The target is a DUF1870 domain-containing protein from Enterobacterales.

Target sequence: MTNKELKALRQILALECSEAAEHIGQVTTRTWQRWEDGSRAVPDDVANEITDFATLRDNMTEDRFEEFRRKGERITLNFYMTVDEFEKATGKRNVVMWKITNSVAGECLSAGIANLI

Starting minibinder sequence: SISPERLKKAFSKIQTKTKSPAVAERVKQFNIRLLGGGDANEIARETMAYLRENGAAKFLKEFQ

Modelled complex:
Amino acid sequence: MTNKELKALRQILALECSEAAEHIGQVTTRTWQRWEDGSRAVPDDVANEITDFATLRDNMTEDRFEEFRRKGERITLNFYMTVDEFEKATGKRNVVMWKITNSVAGECLSAGIANLI
Amino acid sequence: SISPERLKKAFSKIQTKTKSPAVAERVKQFNIRLLGGGDANEIARETMAYLRENGAAKFLKEFQ
């Protein structure tokens, strides 16, 4: 995985460098930034984990488009302003899933298949 | 009983170490279910069954 690929996947997941560093890399933000700027090679385990999260996001998006096709009308999706809101609604304090959920919701809004609540 | 964190570590090791594309792909699918909030114990049982049946029993130690 190249430094540009790592950065692109982090951005698609809507993660800040600090969030990706803590929850995916288990490193400092500075170490994560070195992976993204190419001064340090991306570890294989980090590359696998962020790729798996990206696949999860793709699956979630496909499911929403399928839901739209089945219903024949715009779907309603949650958008969570804070991780606390996400935790209250889902029962789990999960920063990465919070950001992925919002990223999918935003894409569906942009595609015209969803309204957000 | 296995924690989601321990299970993720096992999946990461198997994905990195296996030379079988089929095993790597199947373990990736189990990890995606876990990342999406699937039950860790159920996923672990299914993964171990898959590894036994597909010539990858050497990785069962990762679930201890």

All structures and binding outcomes described here are computed predictions, not experimental measurements.

## Candidate 1

With arginine in place of the binder's Asn31, lysine in place of Leu35 and leucine in place of Gly36, the variant is predicted to bind far less strongly than the starting design. All three positions lie in the binder's second helix. Originally, Asn31 hydrogen-bonds to target Asp52, Leu35 rests against target Asp52 and Phe53, and Gly36 grazes target Leu56. The variant cannot be placed reliably on the target. Larger side chains may crowd the interface, but no single mutation can be blamed. The starting design remains the running best.

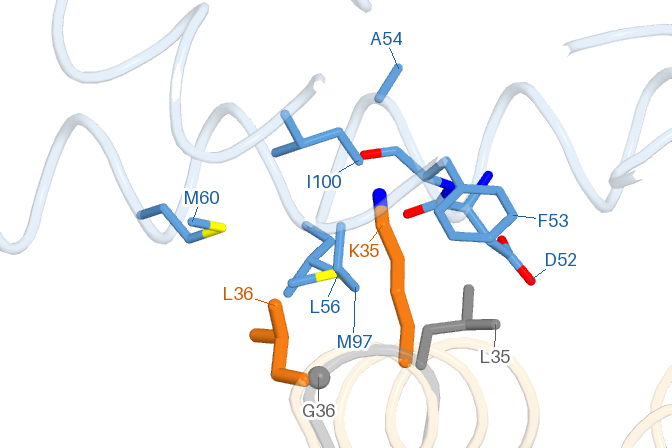
Leucine in place of Gly36 and lysine in place of Leu35 are overlaid on the earlier pose near target Asp52, Phe53 and Leu56, with old side chains gray, new ones orange and target residues blue. The close-ups each come from a single predicted structure, whose polar contacts are dashed; the text follows the consensus of the predictions, so the two can differ.

## Candidate 2

With isoleucine in place of Val27 and glutamate in place of Lys58, predicted binding remains comparable. Neither position, in the second and fourth helices respectively, keeps in contact with the target before or after. Binder Lys28 gains a salt bridge to target Asp52 without evident benefit, and the mutations are not kept.

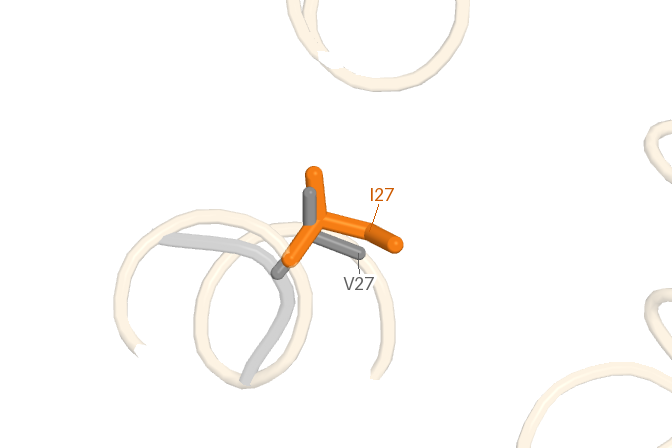
Isoleucine in place of Val27 is shown, with no target residue close enough to draw.

## Candidate 3

Relative to the running best, valine in place of Ile43 seems to leave predicted complex formation unaffected. Neither side chain engages the target from this third-helix position, which may explain why the slightly smaller one is tolerated. Ile43 stays.

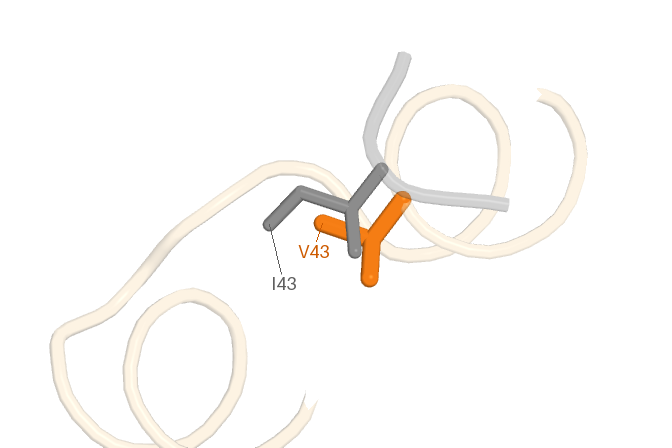
Valine in place of Ile43 is shown, with no target residue nearby.

## Candidate 4

Methionine in place of Ile32, phenylalanine in place of Leu35 and aspartate in place of Gly36 move modelled binding sharply downward. In the running best, Ile32 lies against target Thr55 and Leu56, extending the packing that Leu35 provides. The variant has no dependable bound arrangement. Reshaping both hydrophobic side chains could spoil their fit, and aspartate would bring a charge near the nonpolar target Leu56. All three mutations are dropped.

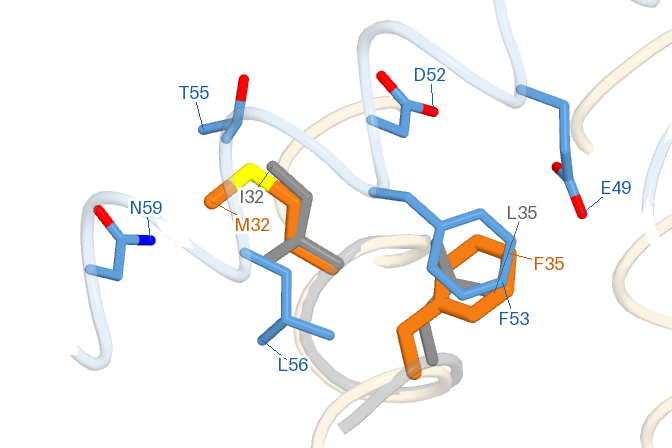
Phenylalanine in place of Leu35 and methionine in place of Ile32 are overlaid on the earlier pose near target Asp52, Phe53, Thr55 and Leu56.

## Candidate 5

The variant with leucine in place of both Lys28 and Ile32 is expected to bind much less strongly. Lys28, in the second helix, originally lies along target Asp52 and Thr55, where its positive charge suits the acidic surface. Losing that charge or shifting the branch point of side chain 32 could be costly, but the modelled complex is too uncertain to tell. The running best is unchanged.

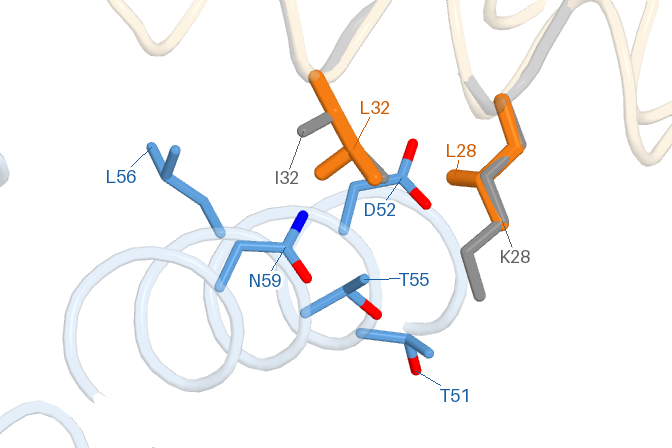
Leucines in place of Ile32 and Lys28 are overlaid on the earlier pose near target Asp52, Thr55 and Leu56.

## Candidate 6

With threonine in place of Lys8 and leucine in place of Lys28, predicted binding deteriorates greatly. Lys8, in the first helix, originally just reaches target Glu49, so each mutation removes a positive charge near a target carboxylate. No convincing complex emerges, and neither is kept. Leu28 also appears in candidate 5, which makes it suspect without isolating its effect.

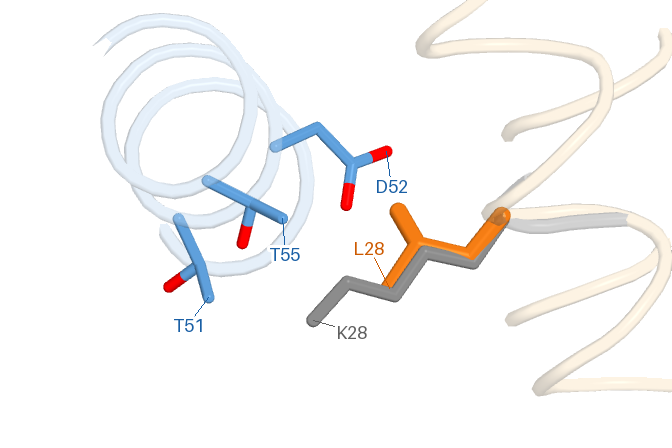
Leucine in place of Lys28 is overlaid on the earlier pose near target Thr51, Asp52 and Thr55.

## Candidate 7

Relative to the running best, methionine in place of Ile32 and tyrosine in place of Gly37 are predicted to strongly disfavor complex formation. Gly37 sits in a binder loop and brushes target Lys92. Tyrosine may be too bulky there, or flexible methionine may fit target Thr55 and Leu56 less well than isoleucine. Without a reliable bound structure, both explanations stay open. The starting design is retained.

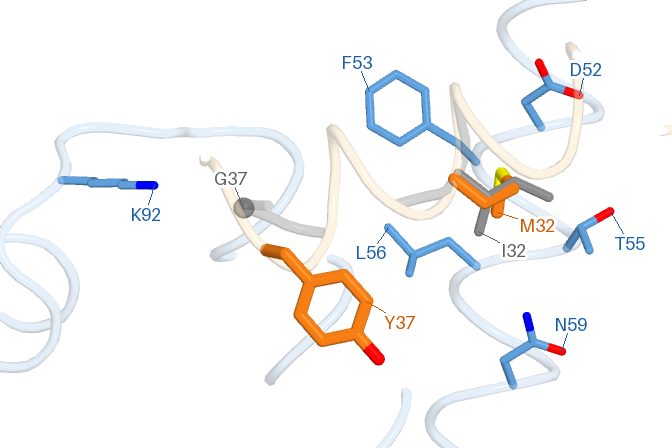
Methionine in place of Ile32 and tyrosine in place of Gly37 are overlaid on the earlier pose near target Thr55, Leu56 and Lys92.

## Candidate 8

Serine in place of Asn31 moves modelled binding sharply upward. Both side chains hydrogen-bond to target Asp52, but serine does so with a shorter reach. Elsewhere, binder Ser12 gains a hydrogen bond to target Asn48, and binder Lys28 gains a salt bridge to target Asp52. A plausible inference is that the smaller residue lets both contacting helices settle more favorably. As the only mutation, Ser31 earns the credit, and this candidate becomes the running best.

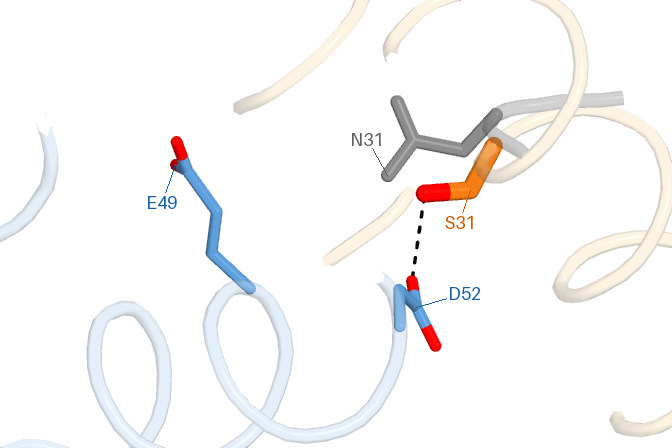
Serine in place of Asn31 is shown with target Glu49 and Asp52.

## Candidate 9

The variant with arginine in place of Gln15 and glutamate in place of Ala57 is expected to bind about as strongly as the running best. In the first helix, Gln15 hydrogen-bonds to target Asp52, whereas arginine forms a salt bridge with it and leans on target Asn48. However, binder Ser12 and Thr16 lose their hydrogen bonds to that asparagine, and binder Lys28 loses its salt bridge, so gains and losses may cancel. Position 57, in the fourth helix, makes no lasting contact either way. Neither mutation is kept.

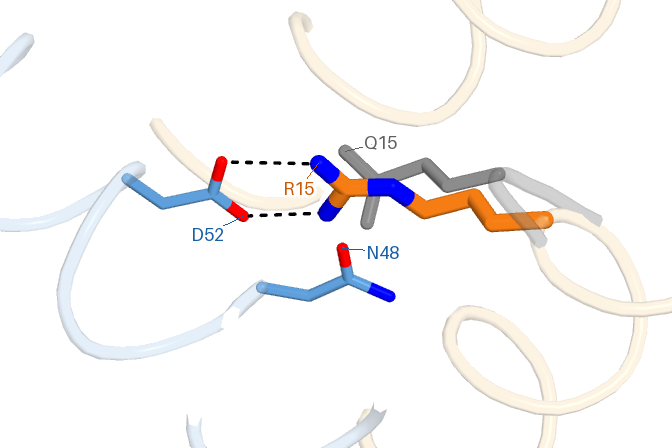
Arginine in place of Gln15 is shown with target Asn48 and Asp52.

## Candidate 10

With asparagine in place of Ser12 and arginine in place of Gln15, predicted binding improves. Arg15 makes the same contacts as in candidate 9, and binder Thr16 and Lys28 again give up their hydrogen bond and salt bridge, respectively. This time, position 12 in the first helix holds its hydrogen bond to target Asn48 while still resting against target Asp45. The longer asparagine may reach its partner more easily than serine when arginine is alongside. Both mutations enter the running best.

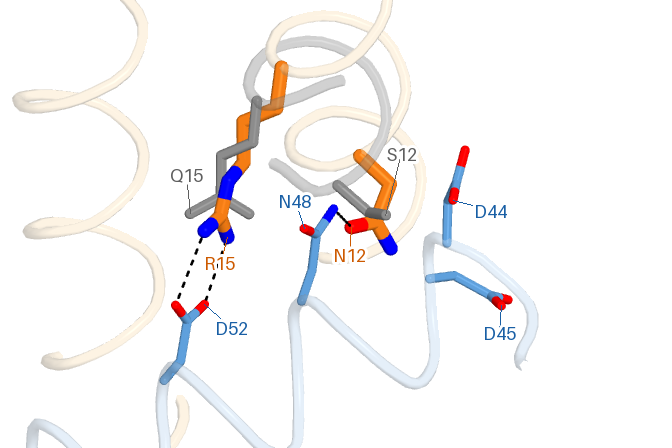
Asparagine in place of Ser12 and arginine in place of Gln15 are shown with target Asp45, Asn48 and Asp52.

## Candidate 11

Relative to the running best, glycine in place of Arg15 and histidine in place of Ser31 are expected to heavily disfavor complex formation. Both outgoing residues engage target Asp52. Glycine cannot supply the salt bridge and tends to destabilize helices, while histidine puts a ring where a small hydroxyl group fits. Either could explain why the variant finds no well-defined placement, and both are discarded.

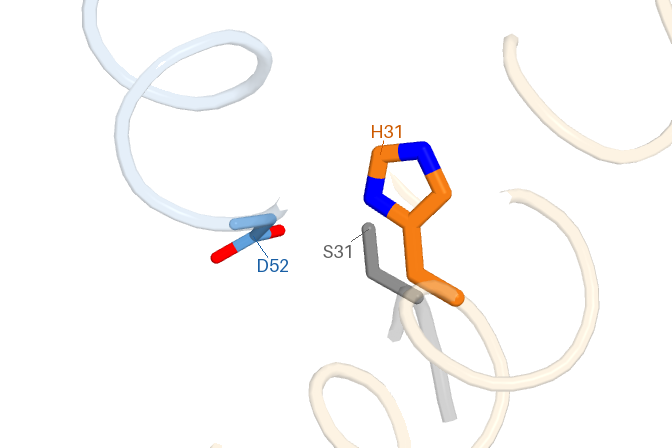
Histidine in place of Ser31 is shown with target Asp52.

## Candidate 12

Histidine in place of Asn12, tyrosine in place of Lys28 and phenylalanine in place of Leu35 move modelled binding far downward. In the running best, Asn12 engages target Asp45 and Asn48, Lys28 lies against and hydrogen-bonds to target Thr55, and Leu35 nestles among target Glu49, Asp52 and Phe53. The aromatic rings may be too large for these sites, although their contacts cannot be assigned with confidence. None is carried forward.

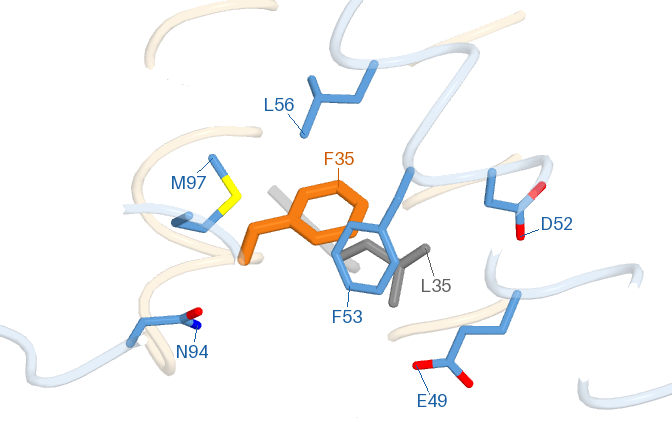
Phenylalanine in place of Leu35 is shown with target Glu49, Asp52, Phe53 and Leu56.

## Candidate 13

The variant with serine in place of Thr16, glutamine in place of Lys28 and glutamate in place of Ala57 is predicted to bind more strongly. Gln28 exchanges the lysine's contacts with target Thr55 for a hydrogen bond to target Asp52, so a neutral polar group appears sufficient here. Positions 16, in the first helix, and 57 have no persistent target contact before or after. The new bond is an attractive explanation, but its contribution cannot be separated from those of the other mutations. All three enter the running best.

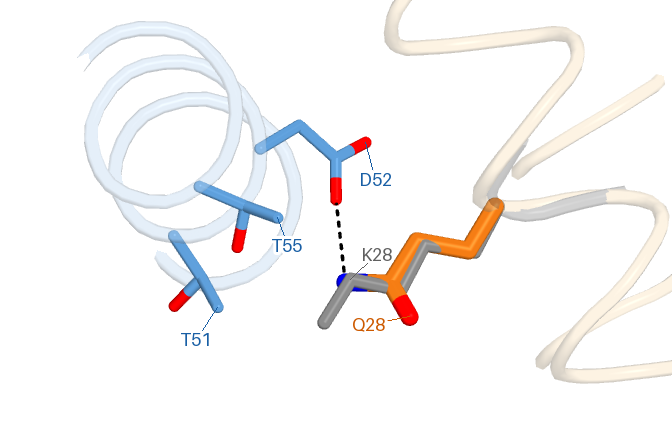
Glutamine in place of Lys28 is shown with target Thr51, Asp52 and Thr55.

## Candidate 14

With methionine in place of Lys8, lysine in place of Ile32 and serine in place of Gly36, predicted binding deteriorates severely. By now Lys8 forms a salt bridge with target Glu49, which methionine cannot reproduce. Ile32 fits against target Asp52, Thr55 and Leu56, where lysine might have to bury its charge, and serine adds bulk beside the same leucine. These remain inferences because no trustworthy complex is obtained. The running best stands.

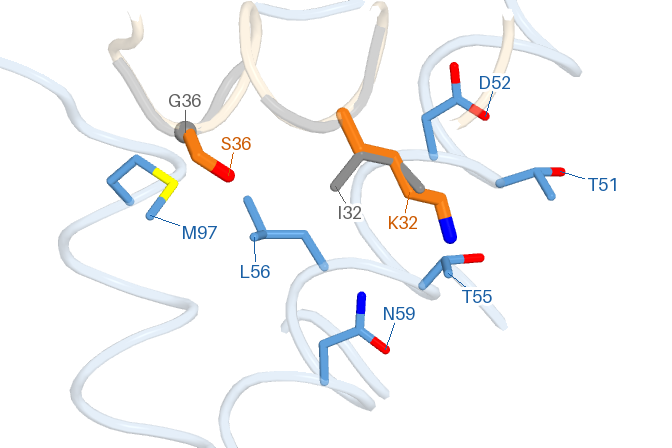
Lysine in place of Ile32 and serine in place of Gly36 are overlaid on the earlier pose near target Asp52, Thr55 and Leu56.

## Candidate 15

Relative to the running best, asparagine in place of Leu35 seems to disfavor complex formation in the model. Leucine spans target Glu49, Asp52 and Phe53, whereas asparagine retains only the contact with Phe53. The two side chains branch similarly, so the loss suggests that a polar amide is a poor substitute for hydrocarbon beside this ring. Binder Lys8 gains packing against target Glu49, apparently too little to compensate. Leu35 stays.

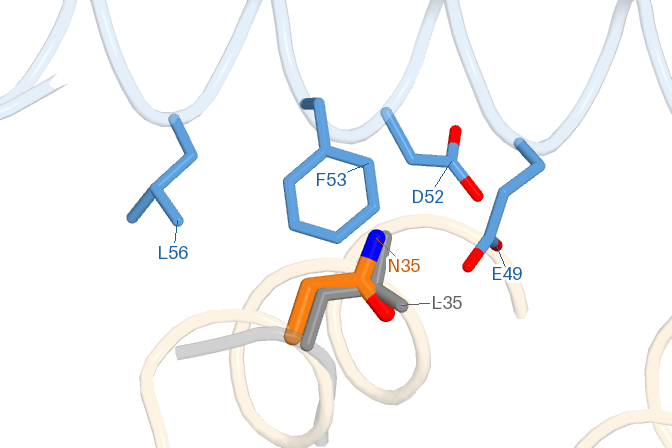
Asparagine in place of Leu35 is shown with target Glu49, Asp52, Phe53 and Leu56.

## Candidate 16

Serine in place of Asn12, a return to the starting residue, moves modelled binding downward. Serine loses the hydrogen bond to target Asn48 and only skims target Asp45. This reversal isolates one mutation from candidate 10 and supports the idea that the reach of asparagine matters once Arg15 is present. Asn12 is retained.

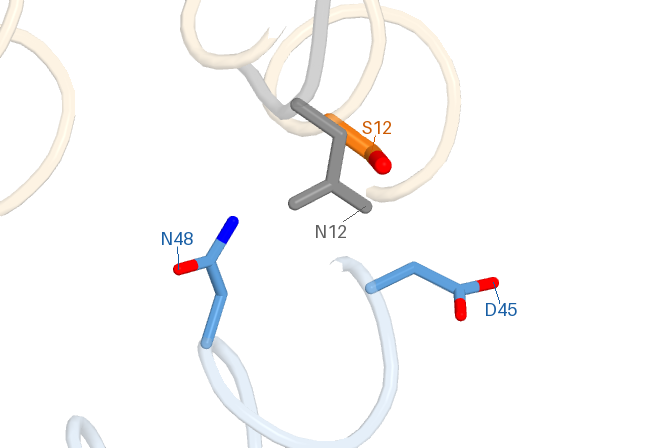
Serine in place of Asn12 is shown with target Asp45 and Asn48.

## Candidate 17

The variant with arginine in place of Lys8, lysine in place of Ala24 and isoleucine in place of Ser31 is predicted to bind far less strongly. Ile31 touches target Asp52 but lacks the hydroxyl to hydrogen-bond with it. Arg8 rests against target Glu49, its salt bridge shifting to Asp52, while position 24 in the second helix stays unengaged. Binder Asn12 loses its contacts with target Asp45 and Asn48, and binder Arg15 no longer leans on Asn48. This suggests a displaced first helix, though the responsible mutation is uncertain. None is kept.

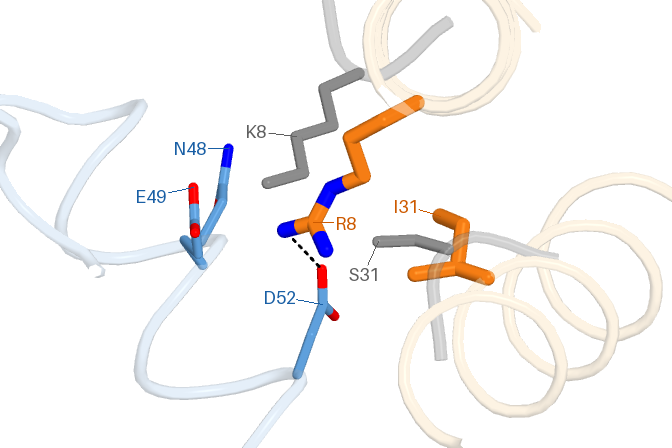
Arginine in place of Lys8 and isoleucine in place of Ser31 are shown with target Asn48, Glu49 and Asp52.

## What the predictions favor

The best design overall is candidate 13, which is predicted to bind far more strongly than the starting design and has a confidently modelled interface. Its new residues are Asn12, Arg15, Ser16, Gln28, Ser31 and Glu57.

Final sequence: SISPERLKKAFNKIRSKTKSPAVAERVQQFSIRLLGGGDANEIARETMAYLRENGAEKFLKEFQ

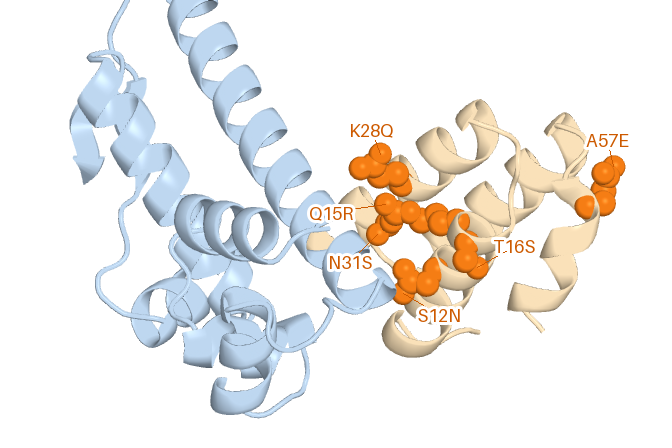
The whole final complex is shown with the target pale blue, the binder pale orange and side chains that differ from the start as orange spheres.

The predictions favor a binder whose first two helices surround target Asp52 with polar partners: a salt bridge from Arg15 and hydrogen bonds from Gln28 and Ser31. The clearest gain comes from a small hydrogen-bonding side chain at position 31. Along the first helix, asparagine is preferred to serine at position 12 for reaching target Asp45 and Asn48 alongside Arg15, and Lys8 offers a positive charge to target Glu49. Branched aliphatic residues complete the interface, with Ile32 against target Thr55 and Leu56 and Leu35 against target Phe53.

The predictions argue against trading Leu35 for a polar amide or shortening Asn12 to serine. More tentatively, since these changes occur only in combinations, they disfavor bulky residues at position 31, leucine or tyrosine at 28, phenylalanine or lysine at 35, loss of the positive charge at 8 or 15, and replacement of Ile32, Gly36 or Gly37.